Engineer: The target is a bacterial cysteine-rich CPCC domain-containing protein.

Target sequence: MKEHNCRVCGLDIEDKPWGEDEKCPTYEVCLCCGVEFGNEDYTIESTKEYRKQWIKKGCLWFNSKKKPENWNFEEQMLDIPVEYK

Starting nanobody: QWQLVESGGGLVQAGGSLRLSCTASGRSFLINSAGWYRQTAGNEREWVAYIRFLGSADYADSVKGRFTISRDNAKNTVYLQMNSLKPEDTAVYYCAAKVVVSITRGTARLEDSWGQGTPVTVSS

Predicted structure:
Amino acid sequence: MKEHNCRVCGLDIEDKPWGEDEKCPTYEVCLCCGVEFGNEDYTIESTKEYRKQWIKKGCLWFNSKKKPENWNFEEQMLDIPVEYK
Amino acid sequence: QWQLVESGGGLVQAGGSLRLSCTASGRSFLINSAGWYRQTAGNEREWVAYIRFLGSADYADSVKGRFTISRDNAKNTVYLQMNSLKPEDTAVYYCAAKVVVSITRGTARLEDSWGQGTPVTVSS
């Protein structure tokens, strides 16, 4: 299955953040959690550590103006790729 | 277009303090990560400090314990608090940042950008 969701926060993303083969990160930044694809989400361990810190900081959106009005944290977490939960 | 604008430099006595600011101006593009570098005449730029989006920071050994990098995302600004200044801290200080330049659904594209520099002079 090809990833369209942020490994950290589950946000649905227009372009695949790790490319067609999940090996070629875009180095773009998730508008929700602020992770740079190819950096903090490189391993399962680094992904979970970044998520822990993001939650500790209050799950703030990197671009708060793009946060949906009805955003639901728990619902979005369901969309995290299973390997990275 | 945008540019990084440094401010807060100047002349200060040894032992004093200064606070440098770096703001991405022009549009509401955000700073993802940023750092401070400094340069004296005839030398290459020296890294000073770096801060990531979630606030984790790293420092050069020469400034640890004296300098603090911080950020205010609401103001799109990064700061360098410089305490216990020494004459060897005299330099032109440059801000460098990864700045959002475009947004698609769910992501932002980044570019590296540099400010023009702000001079700091620490007199003995």

Analyst: All structures and effects discussed here are predicted by a model rather than measured, and real binding may differ.

Engineer: Binder I103, in CDR3, rests against target L31 and K66. What does I103Y do?

Analyst: It is predicted to be neutral, so the starting design stays. Tyrosine keeps both contacts and adds a hydrogen bond to target N63, while binder F53 loses touch with target C33. The added bond apparently brings little net gain.

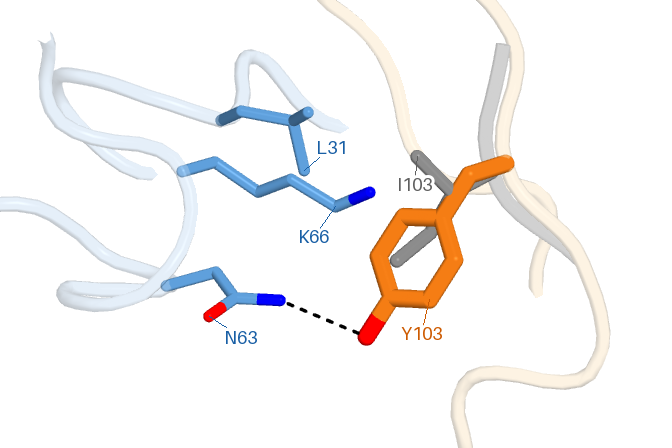
I103Y with target L31, N63 and K66, showing the old side chain in gray, the new one in orange and target residues in blue. Here and below, any dashes link polar atoms that lie close in one sampled model; the text goes by what most predictions agree on, which may be fewer bonds.

Engineer: In CDR2, F53 lies against target C33, G34 and F62. How does F53H fare?

Analyst: That substitution is expected to hurt. Histidine still meets G34 and F62, but not C33. Since the previous mutant loses that contact without a net penalty, the smaller, more polar ring is the likelier cause.

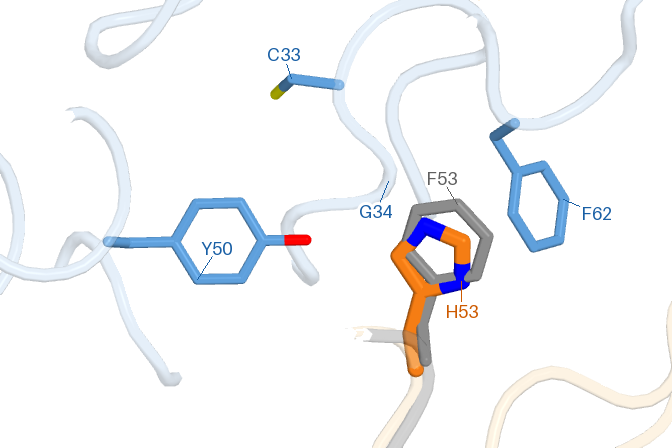
F53H with target C33, G34, Y50 and F62.

Engineer: What about F53V together with A108N? Binder A108, in CDR3, forms a backbone hydrogen bond with V29 on a target strand.

Analyst: The pair is predicted to be strongly deleterious, leaving no reliable binding pose. Losing the aromatic ring or crowding the strand could be responsible, but this mutant cannot separate them.

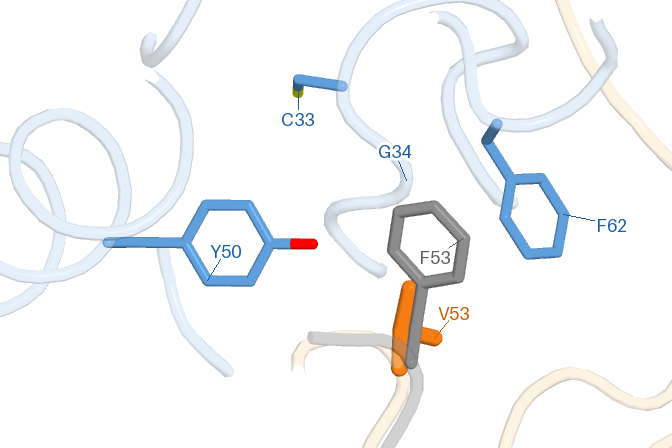
F53V beside target C33, G34, Y50 and F62.

Engineer: T107 in CDR3 touches target I13, E28 and F37, and hydrogen-bonds to E28. What happens with T107R?

Analyst: It is expected to hurt. Arginine keeps those neighbours and forms a salt bridge with E28. Binder R109 also pairs with E28, and binder L110 gains packing and a backbone bond with target Y27. These gains do not explain the result; perhaps a long side chain is costly to accommodate here.

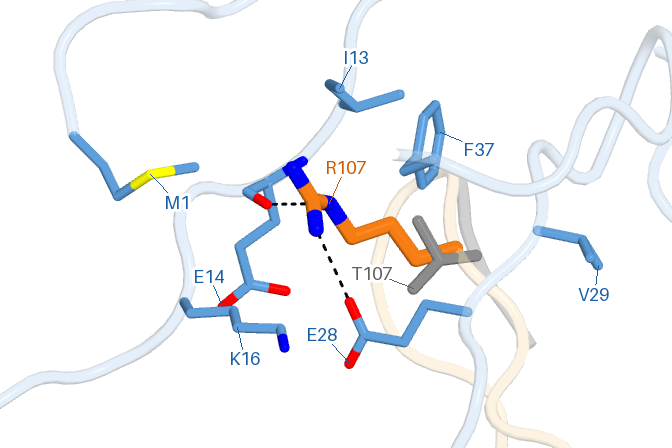
T107R amid target residues including I13, E28 and F37.

Engineer: Back at binder F53, next to target C33, G34 and F62, what about F53E?

Analyst: The predicted effect is strongly deleterious, and the nanobody has no dependable placement. Glutamate probably suffers both from lacking a ring and from bringing a charge into a largely nonpolar patch.

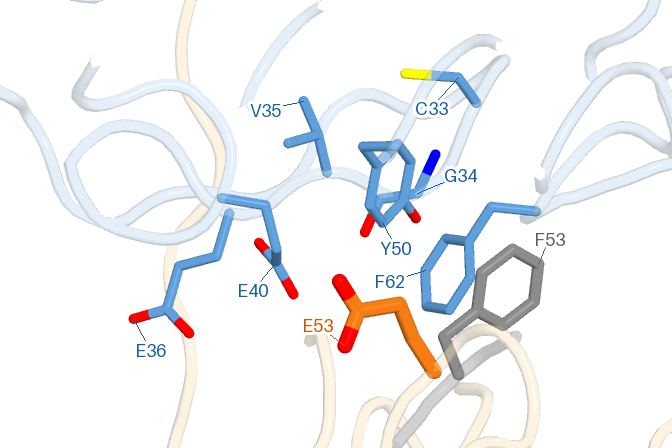
F53E overlaid on the earlier design's pose, near target C33, G34, E36 and F62.

Engineer: L54 in CDR2 sits against the target helix at Y50, Q53 and W54, while K98 in CDR3 makes a salt bridge with target E36. What do L54N and K98G do together?

Analyst: They are expected to hurt badly, with no trustworthy pose. Asparagine gives up hydrophobic surface and glycine removes the charge. Either loss, or both, could account for it.

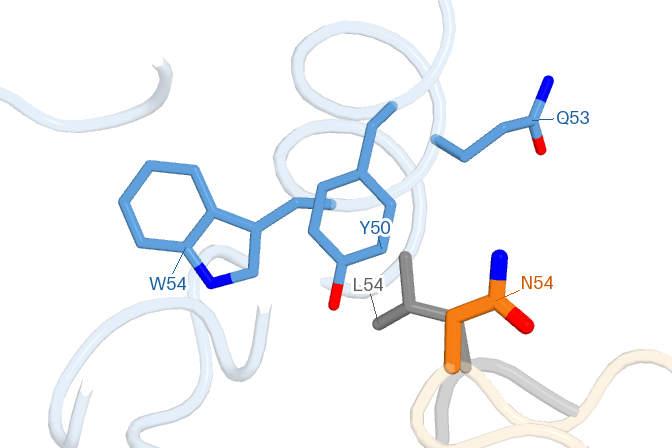
L54N placed on the earlier design's pose, with target Y50, Q53 and W54.

Engineer: And A108K alone, where the binder's backbone pairs with target V29?

Analyst: It is predicted to be strongly deleterious, and no clear pose emerges. Backbone pairing holds the chains close together, which may leave little room for a long, charged side chain.

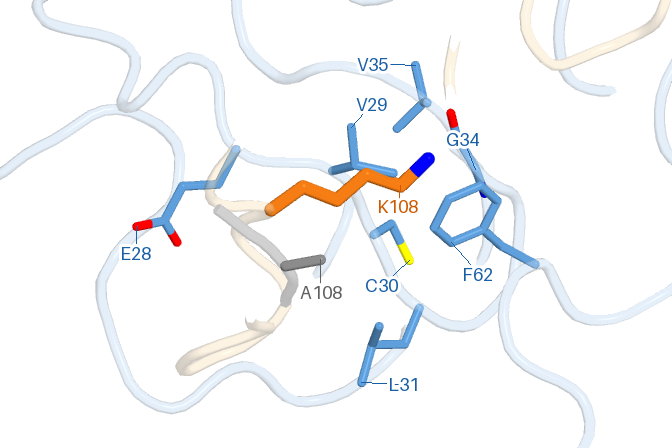
A108K superimposed on the earlier design's pose, near target V29, L31 and F62.

Engineer: L30 in CDR1 contacts target F62 and N63, and V100 in CDR3 also meets F62. How about L30K with V100W?

Analyst: This mutant is expected to hurt severely, and its placement is uncertain. Lysine puts charge beside the F62 ring and tryptophan may crowd it, though neither can be blamed individually.

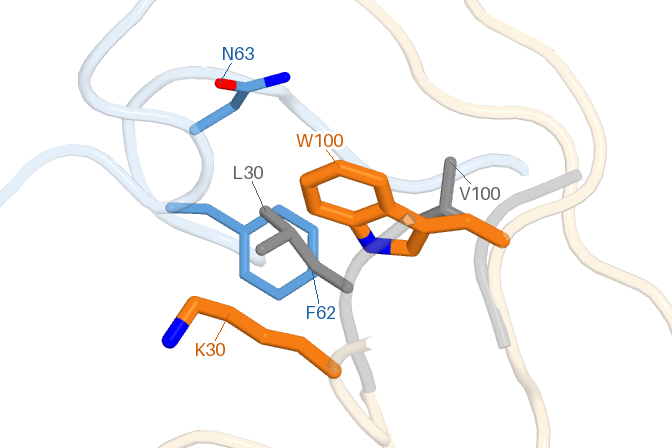
L30K and V100W with target F62 and N63.

Engineer: N32 in CDR1 also touches target F62. What is the effect of N32I?

Analyst: Strongly deleterious, according to the prediction, with no convincing pose to inspect. Isoleucine is more hydrophobic, but its branching near the backbone may fit poorly, or asparagine may help shape the loop.

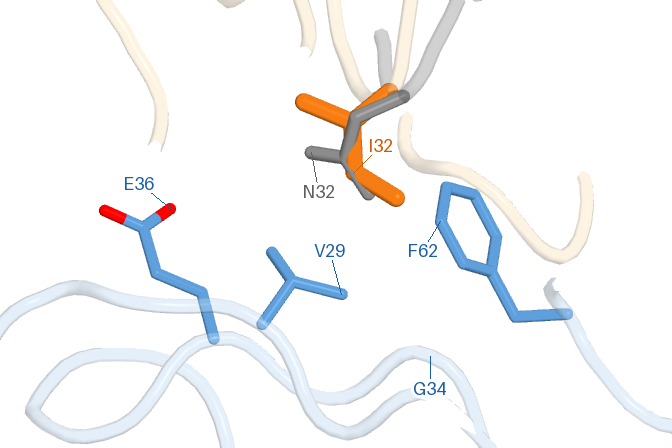
N32I near target V29, G34, E36 and F62.

Engineer: I31 in CDR1 only grazes target F62, and G106 in CDR3 shares a backbone hydrogen bond with target L31. What about I31M plus G106F?

Analyst: Together they are expected to hurt. Methionine remains peripheral, while phenylalanine keeps the bond and reaches target L11, I13 and E14. Binder R105 trades its backbone pairing with E14 for a salt bridge, and binder F53 loses target C33. The new ring may distort CDR3, but its effect is not isolated.

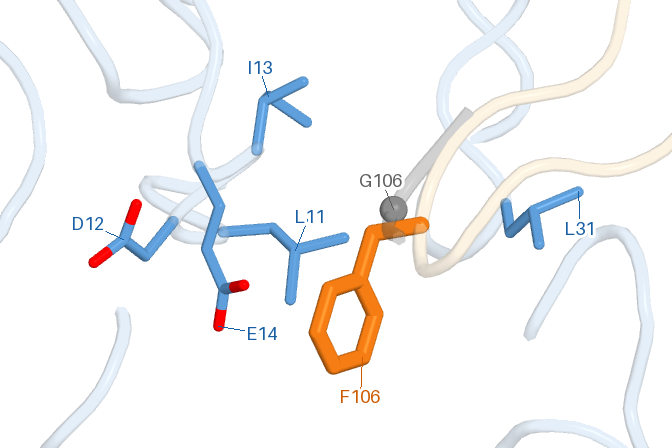
G106F with target L11, D12, I13, E14 and L31.

Engineer: L110 in CDR3 leans on target V29. How does L110F compare?

Analyst: It is predicted to be strongly deleterious. Phenylalanine retains V29 and also touches target E36, so the contacts offer no clear explanation. A rigid ring may fit this strand surface less well than leucine.

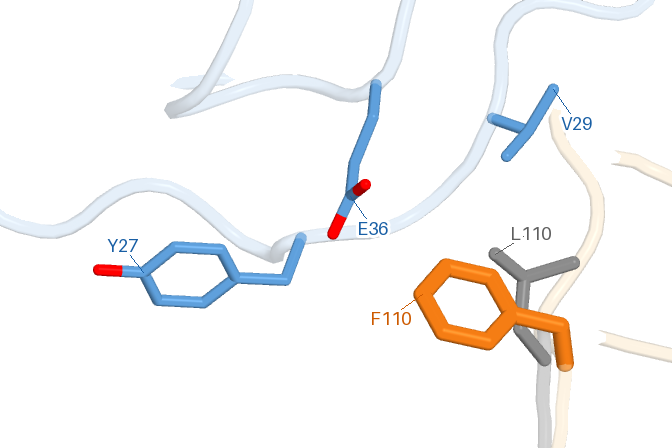
L110F with target Y27, V29 and E36.

Engineer: What about T107A, replacing the threonine that contacts target I13 and F37 and hydrogen-bonds to E28?

Analyst: This is predicted to be beneficial, and the mutant becomes the best design so far. Alanine only rests against E28, without the hydrogen bond. Considering arginine's result too, a small residue may let the neighbouring backbone settle more comfortably against the target.

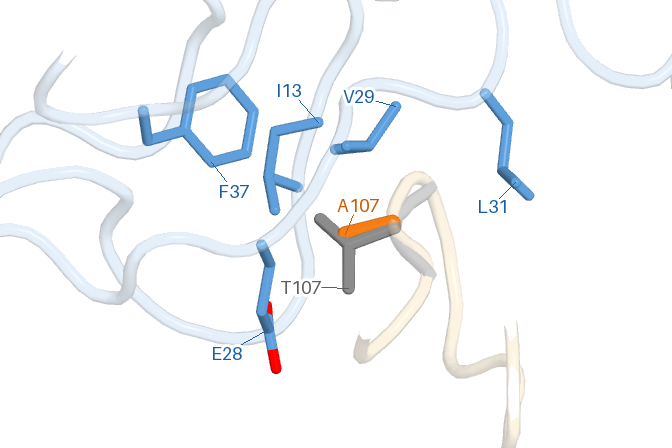
T107A near target I13, E28 and F37.

Engineer: On that background, what does V100A do, where valine touches target F62?

Analyst: It is expected to help, and joins T107A in the best design so far. Alanine still reaches F62. Binder L110 gains contact with target E36, while binder I103 loses target L31. Less bulk plausibly eases the fit around F62.

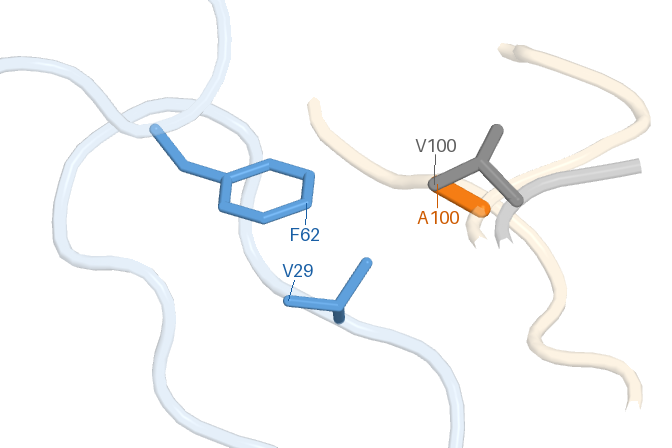
V100A with target V29 and F62.

Engineer: Binder A108 still pairs with the backbone of target V29. What about A108Y?

Analyst: The substitution is predicted to be deleterious. Tyrosine keeps that bond, lies against target V29, L31 and F62, and hydrogen-bonds to N63. Binder R109 gains a salt bridge with target E28, and binder I103 shifts from target K66 to L31. Making room for the ring may cost more than these contacts return.

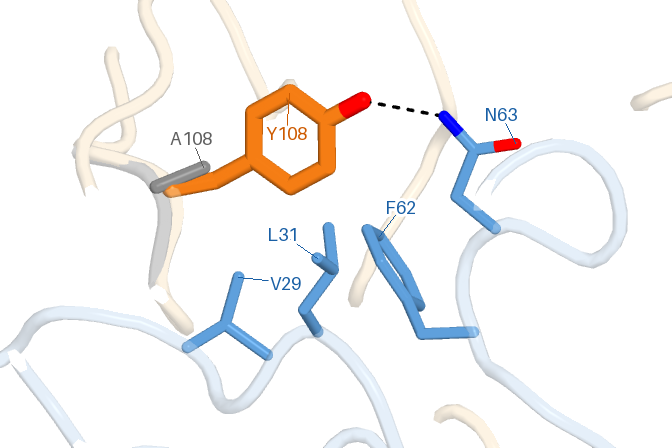
A108Y with target V29, L31, F62 and N63.

Engineer: Binder F53 contacts target C33, G34 and F62, and binder I103 now touches only target K66. What happens with F53Y and I103Y together?

Analyst: They are expected to help, and both enter the best design so far. Y53 keeps G34 and F62, while Y103 leaves K66 for target L31 and a hydrogen bond to N63. Tyrosine probably preserves the aromatic packing at 53. I103Y alone is predicted to be neutral, but on a different background, so the credit cannot be divided.

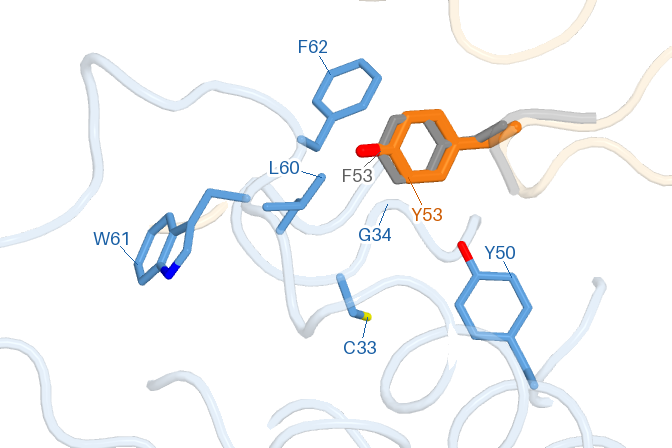
F53Y among target residues including C33, G34, Y50 and F62.

Engineer: Binder L54 meets target Y50, Q53 and W54. How does L54R fare?

Analyst: It is predicted to be deleterious. Arginine keeps Y50 and gains a hydrogen bond from its backbone to target K57, but loses Q53 and W54. This partly aromatic helix face seems to prefer a compact hydrophobic partner.

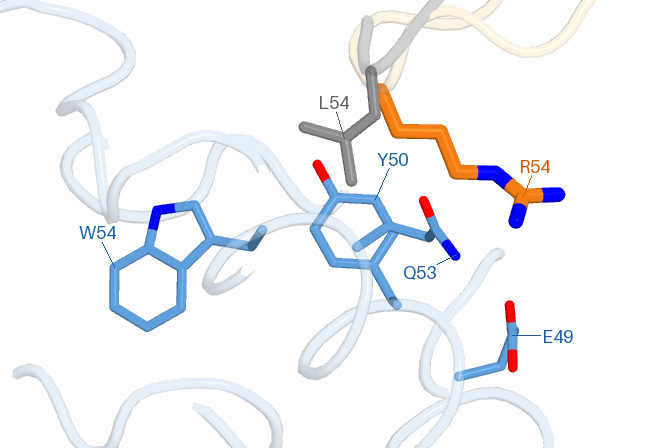
L54R with target E49, Y50, Q53 and W54.

Engineer: What about A108L, at the alanine bonded to target V29?

Analyst: Leucine is expected to hurt greatly. The backbone bond survives and the side chain meets target V29, L31 and F62. Binder R109 gains a salt bridge with target E28, while binder Y103 loses L31. Crowding is again plausible, although size alone cannot explain why tyrosine does less harm.

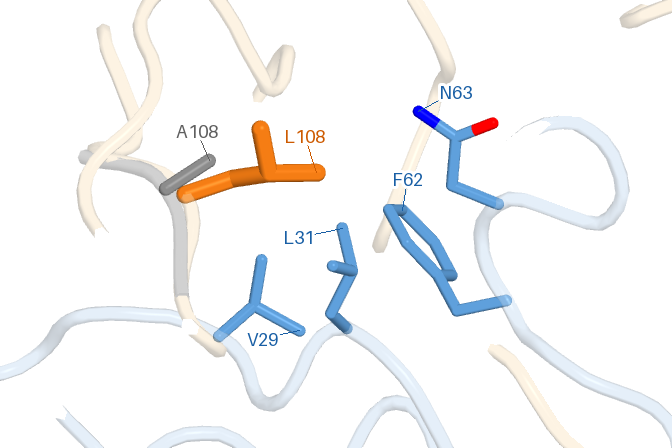
A108L with target V29, L31, F62 and N63.

Engineer: And K98N, at the lysine that forms a salt bridge with target E36?

Analyst: That is predicted to be strongly deleterious, with no reliable pose. Asparagine is shorter and uncharged, suggesting that the salt bridge is an important anchor.

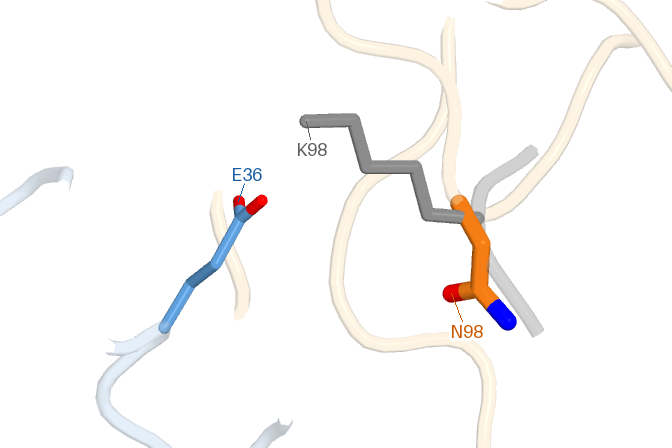
K98N overlaid on the earlier design's pose, with target E36.

Engineer: Which design is best overall?

Analyst: The one carrying F53Y, V100A, I103Y and T107A. It is predicted to be far better than the start, with a confidently modelled interface.

Final sequence: QWQLVESGGGLVQAGGSLRLSCTASGRSFLINSAGWYRQTAGNEREWVAYIRYLGSADYADSVKGRFTISRDNAKNTVYLQMNSLKPEDTAVYYCAAKVAVSYTRGAARLEDSWGQGTPVTVSS

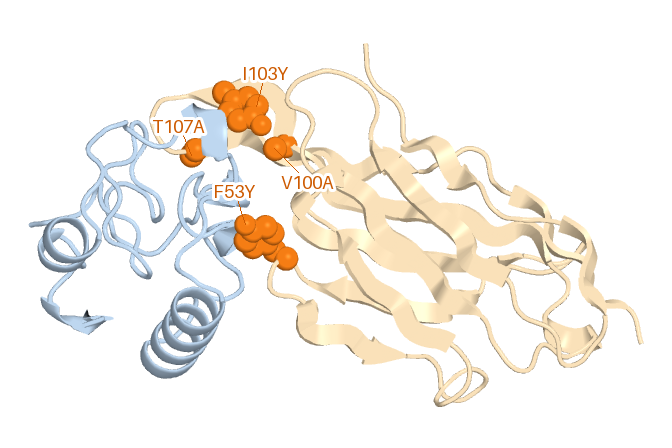
The final complex, with the target in pale blue, the binder in pale orange and the substituted side chains as orange spheres.

Engineer: What does this target want from a binder?

Analyst: The predictions favor a CDR3 that lies close against the target, with binder R105, G106 and A108 pairing backbone to backbone with target E14, L31 and V29. They favor alanine at binder positions 100, 107 and 108, and positive charges at K98 and R105 facing target E36 and D12, though R105 itself is never varied.

Around target F62, they favor binder L30, N32 and a phenylalanine or tyrosine at 53, with Y53 and Y103 the preferred combination. Leucine suits binder position 54, against the target helix, and 110, against target V29.

They disfavor charge at binder positions 53 and 54, losing the lysine at 98, isoleucine at 32, phenylalanine at 110, and larger side chains at 107 or 108, even when those add contacts.